# Side-chain substitutions in a minibinder for exodeoxyribonuclease 7 small subunit

The target is the exodeoxyribonuclease 7 small subunit.

Target sequence: MSEKINFETNIKELEEIVAKLEKNDIPLDESLKLFERGVMLSAQCNKLLDEAEQKVNVLLKKDGEMVEQDFLMEDGE

Starting binder sequence: SIFEALKQVIKIFAYVKFRIKKIIRKIAEKIDDDDDDESDKRQRIIKRAIDDFDSVFGKLDRLAEKLKKRS

Predicted structure:
């Protein structure tokens, strides 16, 4: 459940990298290192998003099941 | 809460999405300086990066739609 902290840190650093690459005339080697760091942060976000999506899918699946099953069962919930 | 964290992430990524695409093109142009096998290797790194970012953006779009429907 520490996804919020990891996302915030990763995205903050990613935004800093983007800003540096946009504004600065950085030598090619340094630009590649910054970009590779950005790719690594993106991959970490992707993994965290997979975990978060699983949790959201479970929660939304339960809500969807309740709505559809409640309609068929007509419980007074 | 996972929903609030995801909403913040979606907003931040939407903010940087086009900037990331421009940077990818910039770096690809700089790598194109090199005529060697190293240029091919670095272009594969860029292609993988594009795929990774597209995956992230697609997941964020799906999650944003799910969160909008819920709220």
């Amino acid at each position: 459940m520490s996804e919020k902290i990891n996302f915030e840190t990763n995205i903050k650093e990613l935004e800093e990298i983007v800003a540096k690459l946009e504004k600065n005339d950085i030598p090619l080697d340094e630009s590649l290192k910054l970009f590779e760091r950005g790719v690594m942060l993106s991959a970490q976000c992707n993994k965290l998003l997979d975990e978060a999506e699983q949790k959201v899918n479970v929660l939304l699946k339960k809500d969807g099941e309740m709505v559809e099953q409640d309609f068929l069962m007509e419980d007074g919930e | 809460s996972i929903f609030e964290a995801l909403k913040q992430v979606i907003k931040i990524f939407a903010y940087v999405k086009f900037r990331i695409k421009k940077i990818i093109r910039k770096i690809a142009e700089k790598i194109d300086d090199d005529d060697d096998d190293e240029s091919d290797k670095r272009q594969r790194i860029i292609k993988r990066a594009i795929d990774d970012f597209d995956s992230v953006f697609g997941k964020l779009d799906r999650l944003a739609e799910k969160l909008k429907k819920r709220s």

All structures and binding effects described here are computed, and none is measured.

## Candidate 1: I27F

With I27F in its first helix, the binder ranks about level with the starting design. The isoleucine touches target F35, while the phenylalanine also reaches target L21, L28, S31 and L32. Elsewhere, binder I45 gains contact with target F35, and binder K30 loses target L28. This mostly nonpolar patch appears to accept a ring without rewarding it, and the starting design remains the current lead.

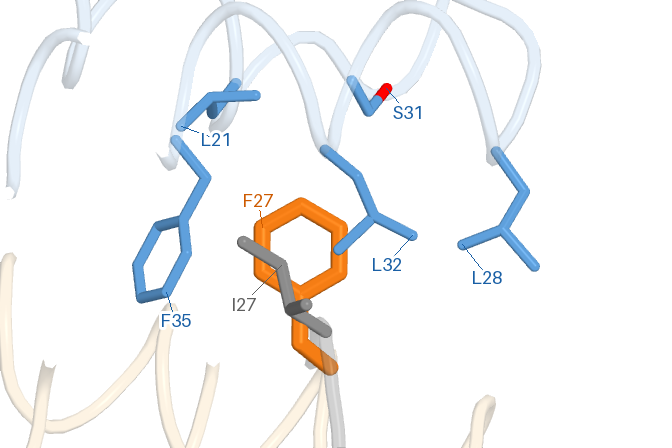
Binder substitution I27F, with the old side chain in gray, the new one in orange, and target L21, L28, S31, L32 and F35 in blue. Here and below, any dashes link polar atoms that lie close in one sampled model; a bond that most other predictions lack is treated as absent in the text.

## Candidate 2: I46Y

I46Y, in the second helix, is predicted to leave binding essentially unchanged. Either side chain rests against target F35, so the larger tyrosine finds no additional partner. A few contacts shift elsewhere without evident net benefit, and the substitution is not kept.

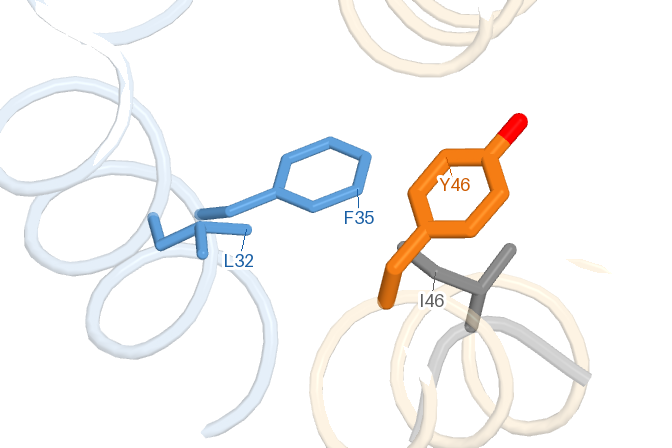
I46Y beside target L32 and F35.

## Candidate 3: F13K

The first-helix substitution F13K is predicted to impair binding. In the current lead, the phenylalanine lies against target I11, L14 and C45. The variant cannot be placed reliably on the target, so its contacts are unknown. A likely explanation is the cost of pulling a charged amine out of water and into a hydrophobic site. The binder keeps F13.

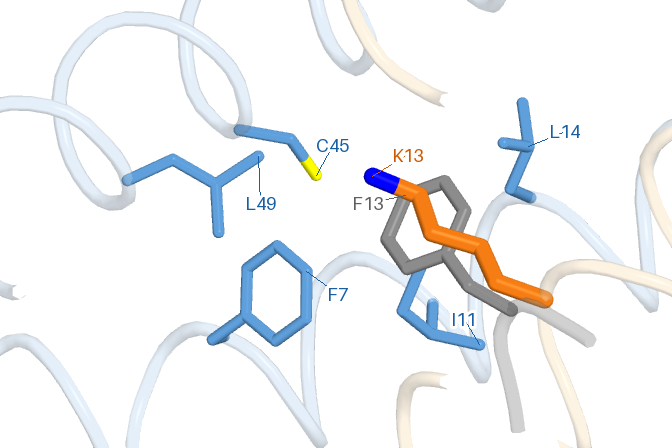
F13K with target F7, I11, L14, C45 and L49.

## Candidate 4: V16L and I23Q

Together, V16L and I23Q in the first helix are predicted to improve binding. Binder V16 has no consistent partner, whereas the longer leucine reaches target E15. Glutamine at position 23 preserves the isoleucine's contacts with target L21, E22 and F35 but gives up V18. The backbone of binder D52 also gains a hydrogen bond to target N46.

Leucine's reach may help, and glutamine may suit a border between nonpolar and acidic residues, but their effects cannot be separated. Both enter the current lead.

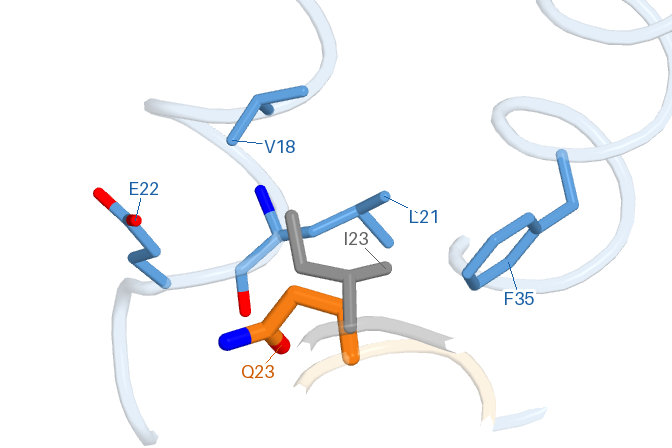
I23Q among target V18, L21, E22 and F35.

## Candidate 5: I2F, K17L, V56D and R70L

The candidate combining I2F, K17L, V56D and R70L ranks higher than the current lead. In the first helix, binder F2 adds target A52 to the existing contact with K55. Binder L17 only grazes target S42, where the lysine had no lasting contact.

In the second helix, binder D56 stays against target S42 and N46 and now forms hydrogen bonds with them, which a valine side chain cannot do. Binder L70 covers target V56, L59 and L60, where arginine touched only L60. Better matching of both polar and nonpolar surfaces plausibly explains the gain, though no single substitution can claim it. All four are carried forward.

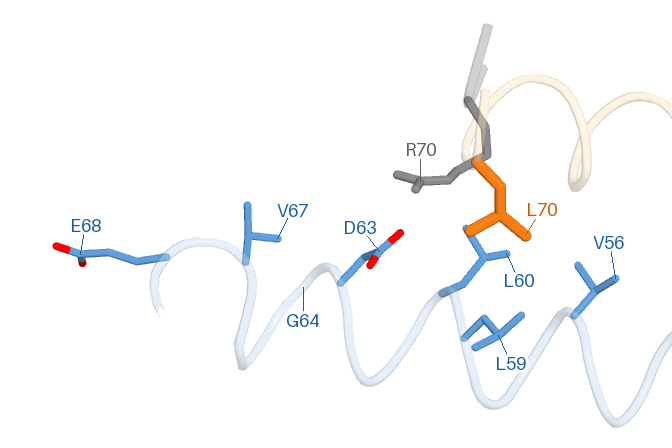
R70L near target V56, L59, L60 and D63.

## Candidate 6: A49M and S71Q

Pairing A49M with S71Q is predicted to stabilize the complex. Binder A49, in the second helix, scarcely reaches target V39, while methionine extends across target F35, E36 and V39. Position 71, at the binder's tail, has no steady partner before or after. Binder R62 also gains a salt bridge to target E53.

Methionine filling spare room is a reasonable interpretation, although it is not tested alone. This candidate becomes the current lead.

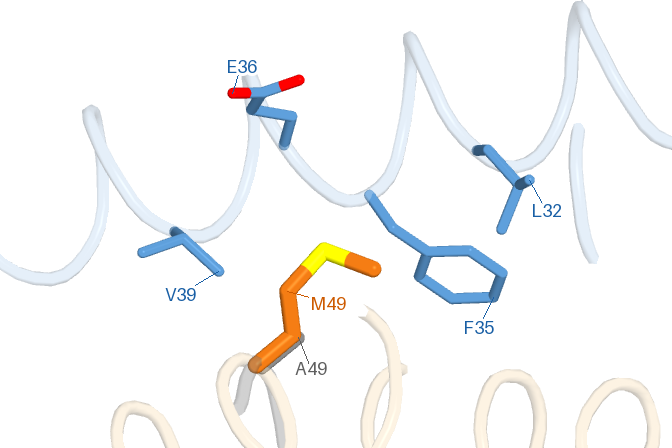
A49M with target L32, F35, E36 and V39.

## Candidate 7: I27S, I46K, F53Y and L63R

With I27S, I46K, F53Y and L63R, the design ranks far lower. In the current lead, binder I27 meets target F35, and binder I46 meets target L32. Further along the second helix, binder F53 lies over target G38, V39 and S42, and binder L63 touches target E53 and V56.

No trustworthy arrangement emerges for the variant. Each substitution adds polarity or charge to a nonpolar contact residue, so their combined effect may be to disrupt the hydrophobic face. None is retained.

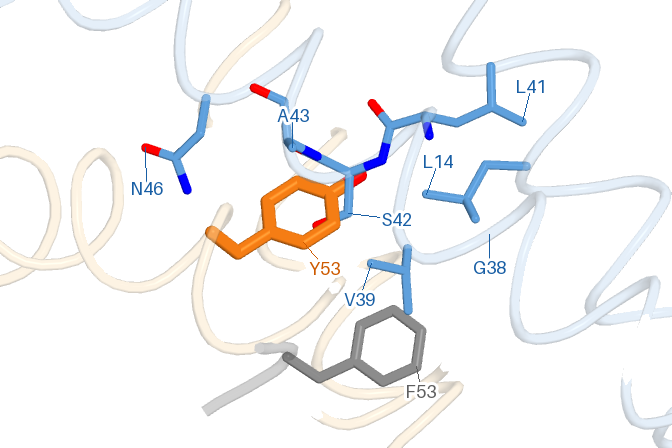
F53Y, with the variant superimposed on the earlier design's pose, near target G38, V39 and S42.

## Candidate 8: R19K and D56S

R19K with D56S is predicted to destabilize the complex. Lysine at binder position 19 reproduces the arginine's contact with target V18 and its salt bridge to E22. Serine at position 56 still hydrogen-bonds to target S42 and N46, but no longer packs against them. Also lost are the hydrogen bonds from this position to the backbone of target A43 and from its own backbone to target N46.

The contacts point toward the shorter serine as the cause, without clearing the lysine. The current lead stands.

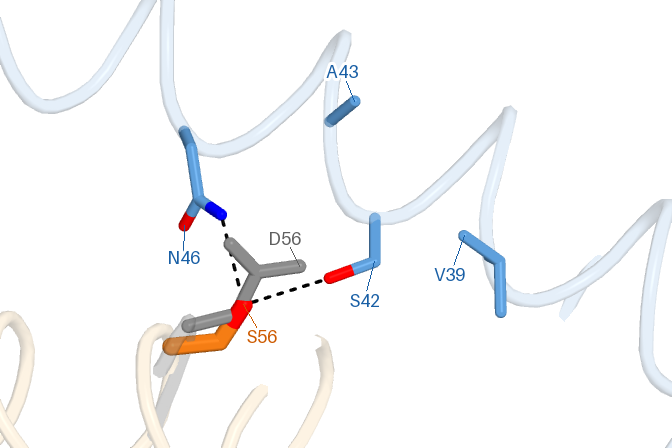
D56S beside target V39, S42, A43 and N46.

## Candidate 9: V9T, F13R, R62H and K66R

The set V9T, F13R, R62H and K66R is predicted to impair binding severely. In the current lead, binder V9 touches target F7, and binder F13 nestles among target I11, L14, S42, C45, N46 and L49. On the second helix, binder R62 and K66 form salt bridges with target E53.

The variant's placement is too uncertain to assign new contacts. Charge at position 13 is a natural suspect, given F13K, but the other substitutions may contribute. All are discarded.

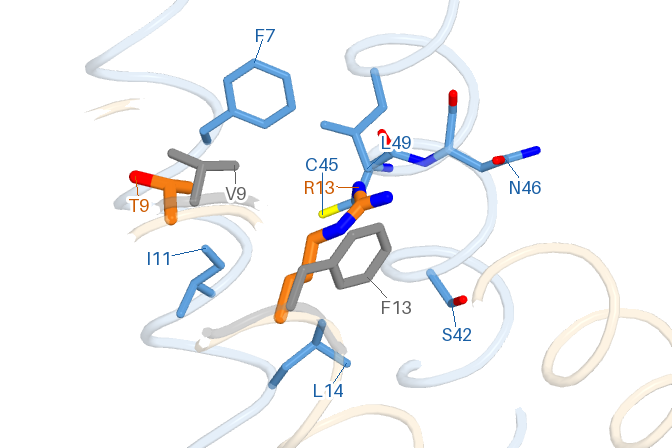
F13R and V9T with target F7, I11, L14, C45 and L49.

## Candidate 10: L16I and F53V

Introducing L16I and F53V makes the design rank worse. Isoleucine at position 16 keeps the leucine's partners, target I11, L14 and E15. Valine at position 53 merely brushes target V39, whereas phenylalanine spans G38, V39 and S42. Binder I20 also loses target L21 and F35.

Glycine leaves a hollow on a helix surface, and valine may be too short to fill the one at target G38. A cost from L16I remains possible, and neither substitution is kept.

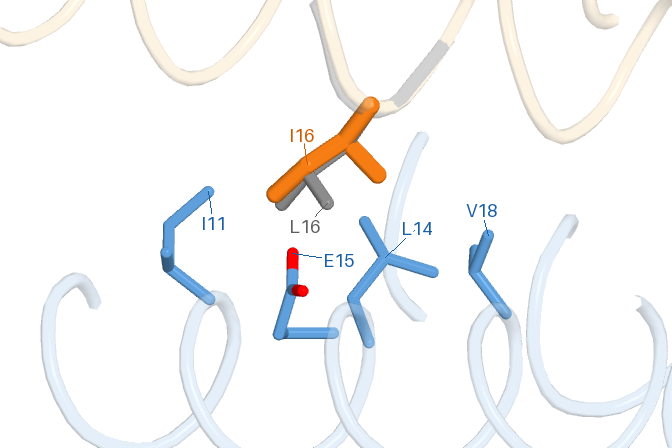
L16I alongside target I11, L14, E15 and V18.

## Candidate 11: V9K

On its own, V9K in the first helix is predicted to improve binding. Valine touches only target F7, while lysine reaches both F7 and L49. Nearby, binder I12 gains target I11, and binder F13 gains target F7.

No new salt bridge appears, so the benefit may come from lysine's long hydrocarbon stem, which can lie on nonpolar residues while its amine stays in water. K9 joins the current lead.

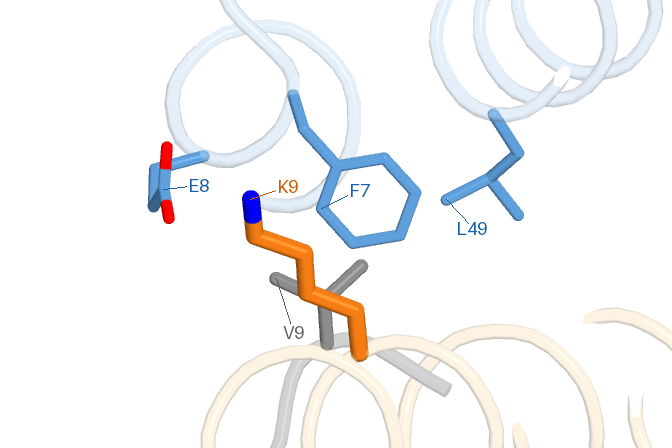
V9K with target F7, E8 and L49.

## Candidate 12: I20L and I45Y

The candidate carrying I20L and I45Y ranks lower. In the first helix, leucine at position 20 keeps target V18 and F35 but trades L21 for L14. In the second, tyrosine gives the previously unengaged position 45 packing and a hydrogen bond with target E36. Binder D56, however, loses its bond to the backbone of target A43.

The altered fit may outweigh the new interactions, though the contacts do not settle the cause. The current lead is unchanged.

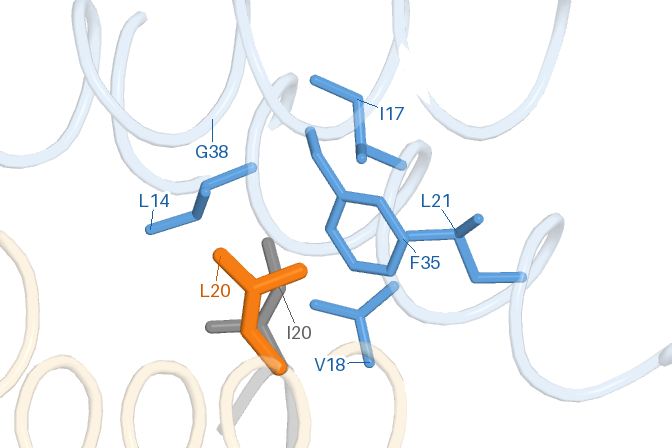
I20L among target L14, V18, L21 and F35.

## Candidate 13: K9M and K66L

K9M and K66L together are predicted to destabilize the complex. Methionine at position 9 holds target F7 but loses L49. Near the end of the second helix, binder K66 makes a salt bridge to target E53, a hydrogen bond to N57 and a contact with L60. Leucine replaces these with simple packing against target E53 and V56.

Removing the amine plausibly leaves those polar partners less well served, though either substitution could be costly. Both lysines stay.

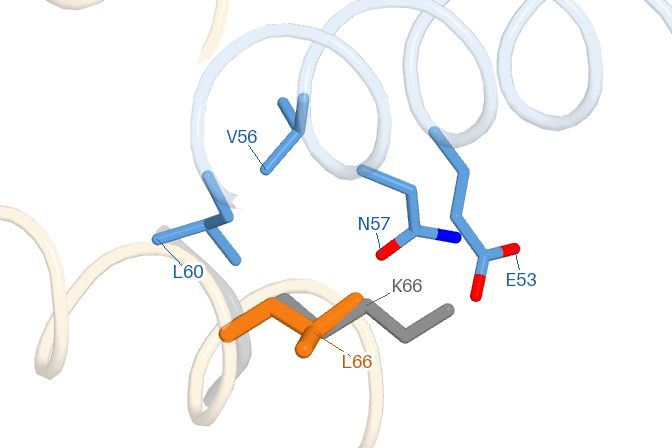
K66L near target E53, V56, N57 and L60.

## Candidate 14: L6D and K9T

With L6D and K9T in the first helix, the binder ranks far worse. Its L6 rests on target A52, whereas aspartate only skims target K4. Threonine at position 9 retains target F7 but not L49. Binder F2 also loses target A52, K55 and V56, although new contacts with L49 and V56 form elsewhere.

Short polar side chains seem to unseat the start of this helix. The pair is dropped.

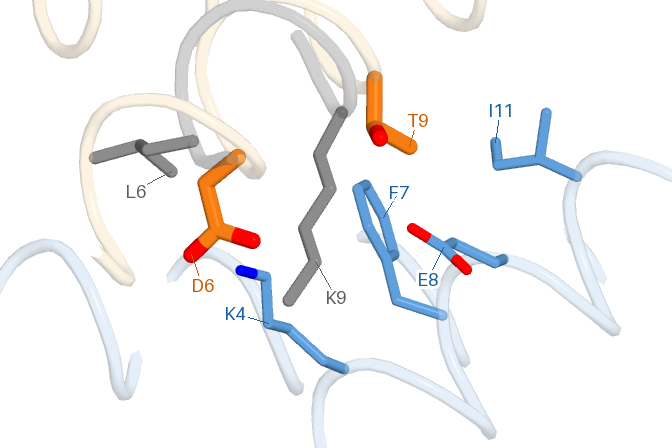
K9T and L6D, with the old binder superimposed on the new pose, near target K4, F7, E8 and I11.

## Candidate 15: F2L and L63V

The substitutions F2L and L63V are predicted to impair binding. Binder F2 lies across target A52, K55 and V56, but leucine there finds no stable contact. Valine at position 63 keeps target E53 and loses L49. Both replacements remain hydrophobic, which suggests that size and shape matter in this region too. Neither is adopted.

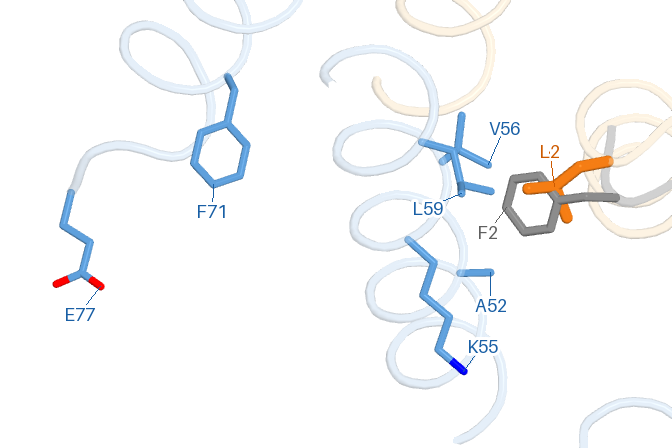
F2L with target A52, K55, V56 and L59.

## Candidate 16: I20D and L70Q

Combining I20D and L70Q is predicted to destabilize the complex greatly. In the current lead, binder I20 sits against target V18, L21 and F35, and binder L70 against target V56, L59 and L60. The variant yields no dependable model of the complex.

Both patches are nonpolar and would probably offer a carboxylate or amide little in return for lost water. The current lead is retained.

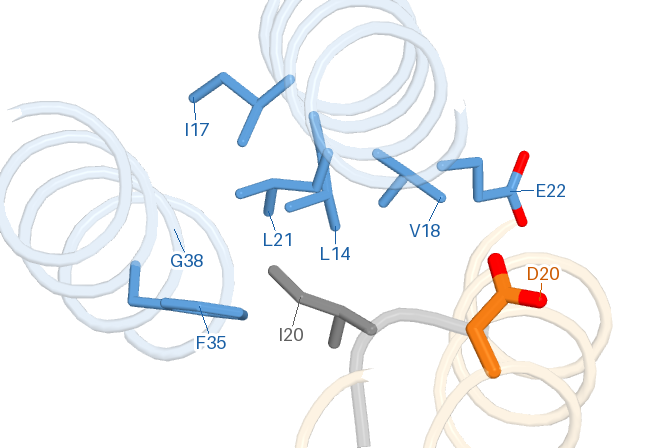
I20D, with the variant overlaid on the earlier design's pose, among target V18, L21 and F35.

## Candidate 17: R62K

R62K, in the second helix, leaves the ranking about where it was. The arginine's salt bridge to target E53 disappears, and lysine finds no regular partner. That bridge thus seems dispensable, perhaps because binder K66 also pairs with the same glutamate. The current lead keeps R62.

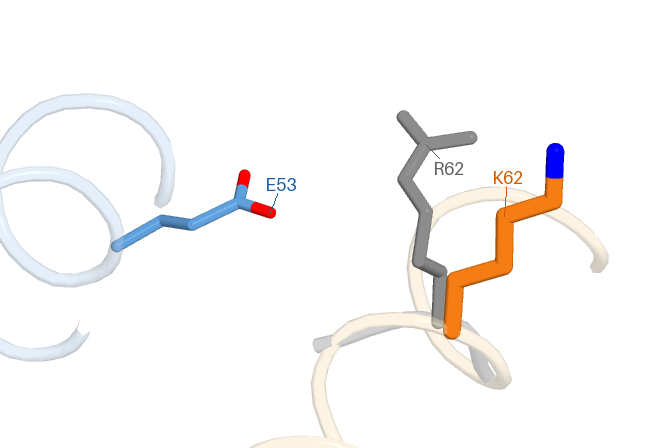
R62K beside target E53.

## Candidate 18: R19H, I20Y, I27V and D56L

The design with R19H, I20Y, I27V and D56L ranks much lower. Histidine at position 19 loses the salt bridge to target E22 and hardly reaches V18. Tyrosine at position 20 keeps the isoleucine's partners, adds target G38 and hydrogen-bonds to the target backbone at L34, F35 and G38. Valine at position 27 loses target L28, and leucine at position 56 touches target S42 and N46 without the aspartate's hydrogen bonds.

The losses may outweigh the tyrosine's new bonds, or the ring itself may crowd the site. None of the four is carried forward.

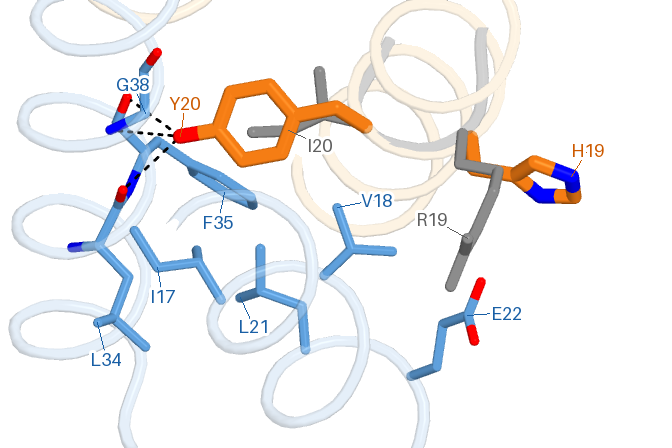
I20Y and R19H with target V18, L21, E22, L34, F35 and G38.

## The final design

Candidate 11 is the best overall. It carries I2F, V9K, V16L, K17L, I23Q, A49M, V56D, R70L and S71Q, ranks far higher than the starting design, and has a confidently predicted interface.

Final binder sequence: SFFEALKQKIKIFAYLLFRIKKQIRKIAEKIDDDDDDESDKRQRIIKRMIDDFDSDFGKLDRLAEKLKKLQ

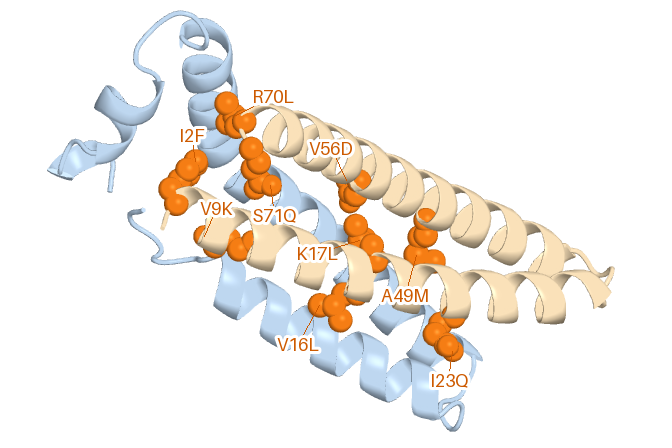
The whole final complex, with the target in pale blue, the binder in pale orange and side chains that differ from the start as orange spheres.

## What this target wants from a binder

The predictions favor a long hydrophobic face spread over both binder helices. On the first, F13 fills the site around target I11, L14 and C45, with binder L16 alongside, and binder I20 covers target V18, L21 and F35. On the second, M49 and F53 supply bulk over target F35, G38 and V39. Binder F2, L6, L63 and L70 extend the face along the target from L49 to L60.

Polar side chains are favored where they have partners: binder D56 at target S42 and N46, binder R19 at target E22, and binder K66 at target E53 and N57. Lysine is also preferred to valine at binder position 9, apparently for its reach.

The predictions argue against positive charge at binder position 13. With less certainty, because the substitutions come in groups, they also disfavor aspartate at 6 or 20, smaller side chains at 2, 53 or 63, and leucine in place of D56 or K66. Larger rings at binder positions 27 and 46 bring no predicted gain, so added bulk or contact alone is no reason to expect tighter binding.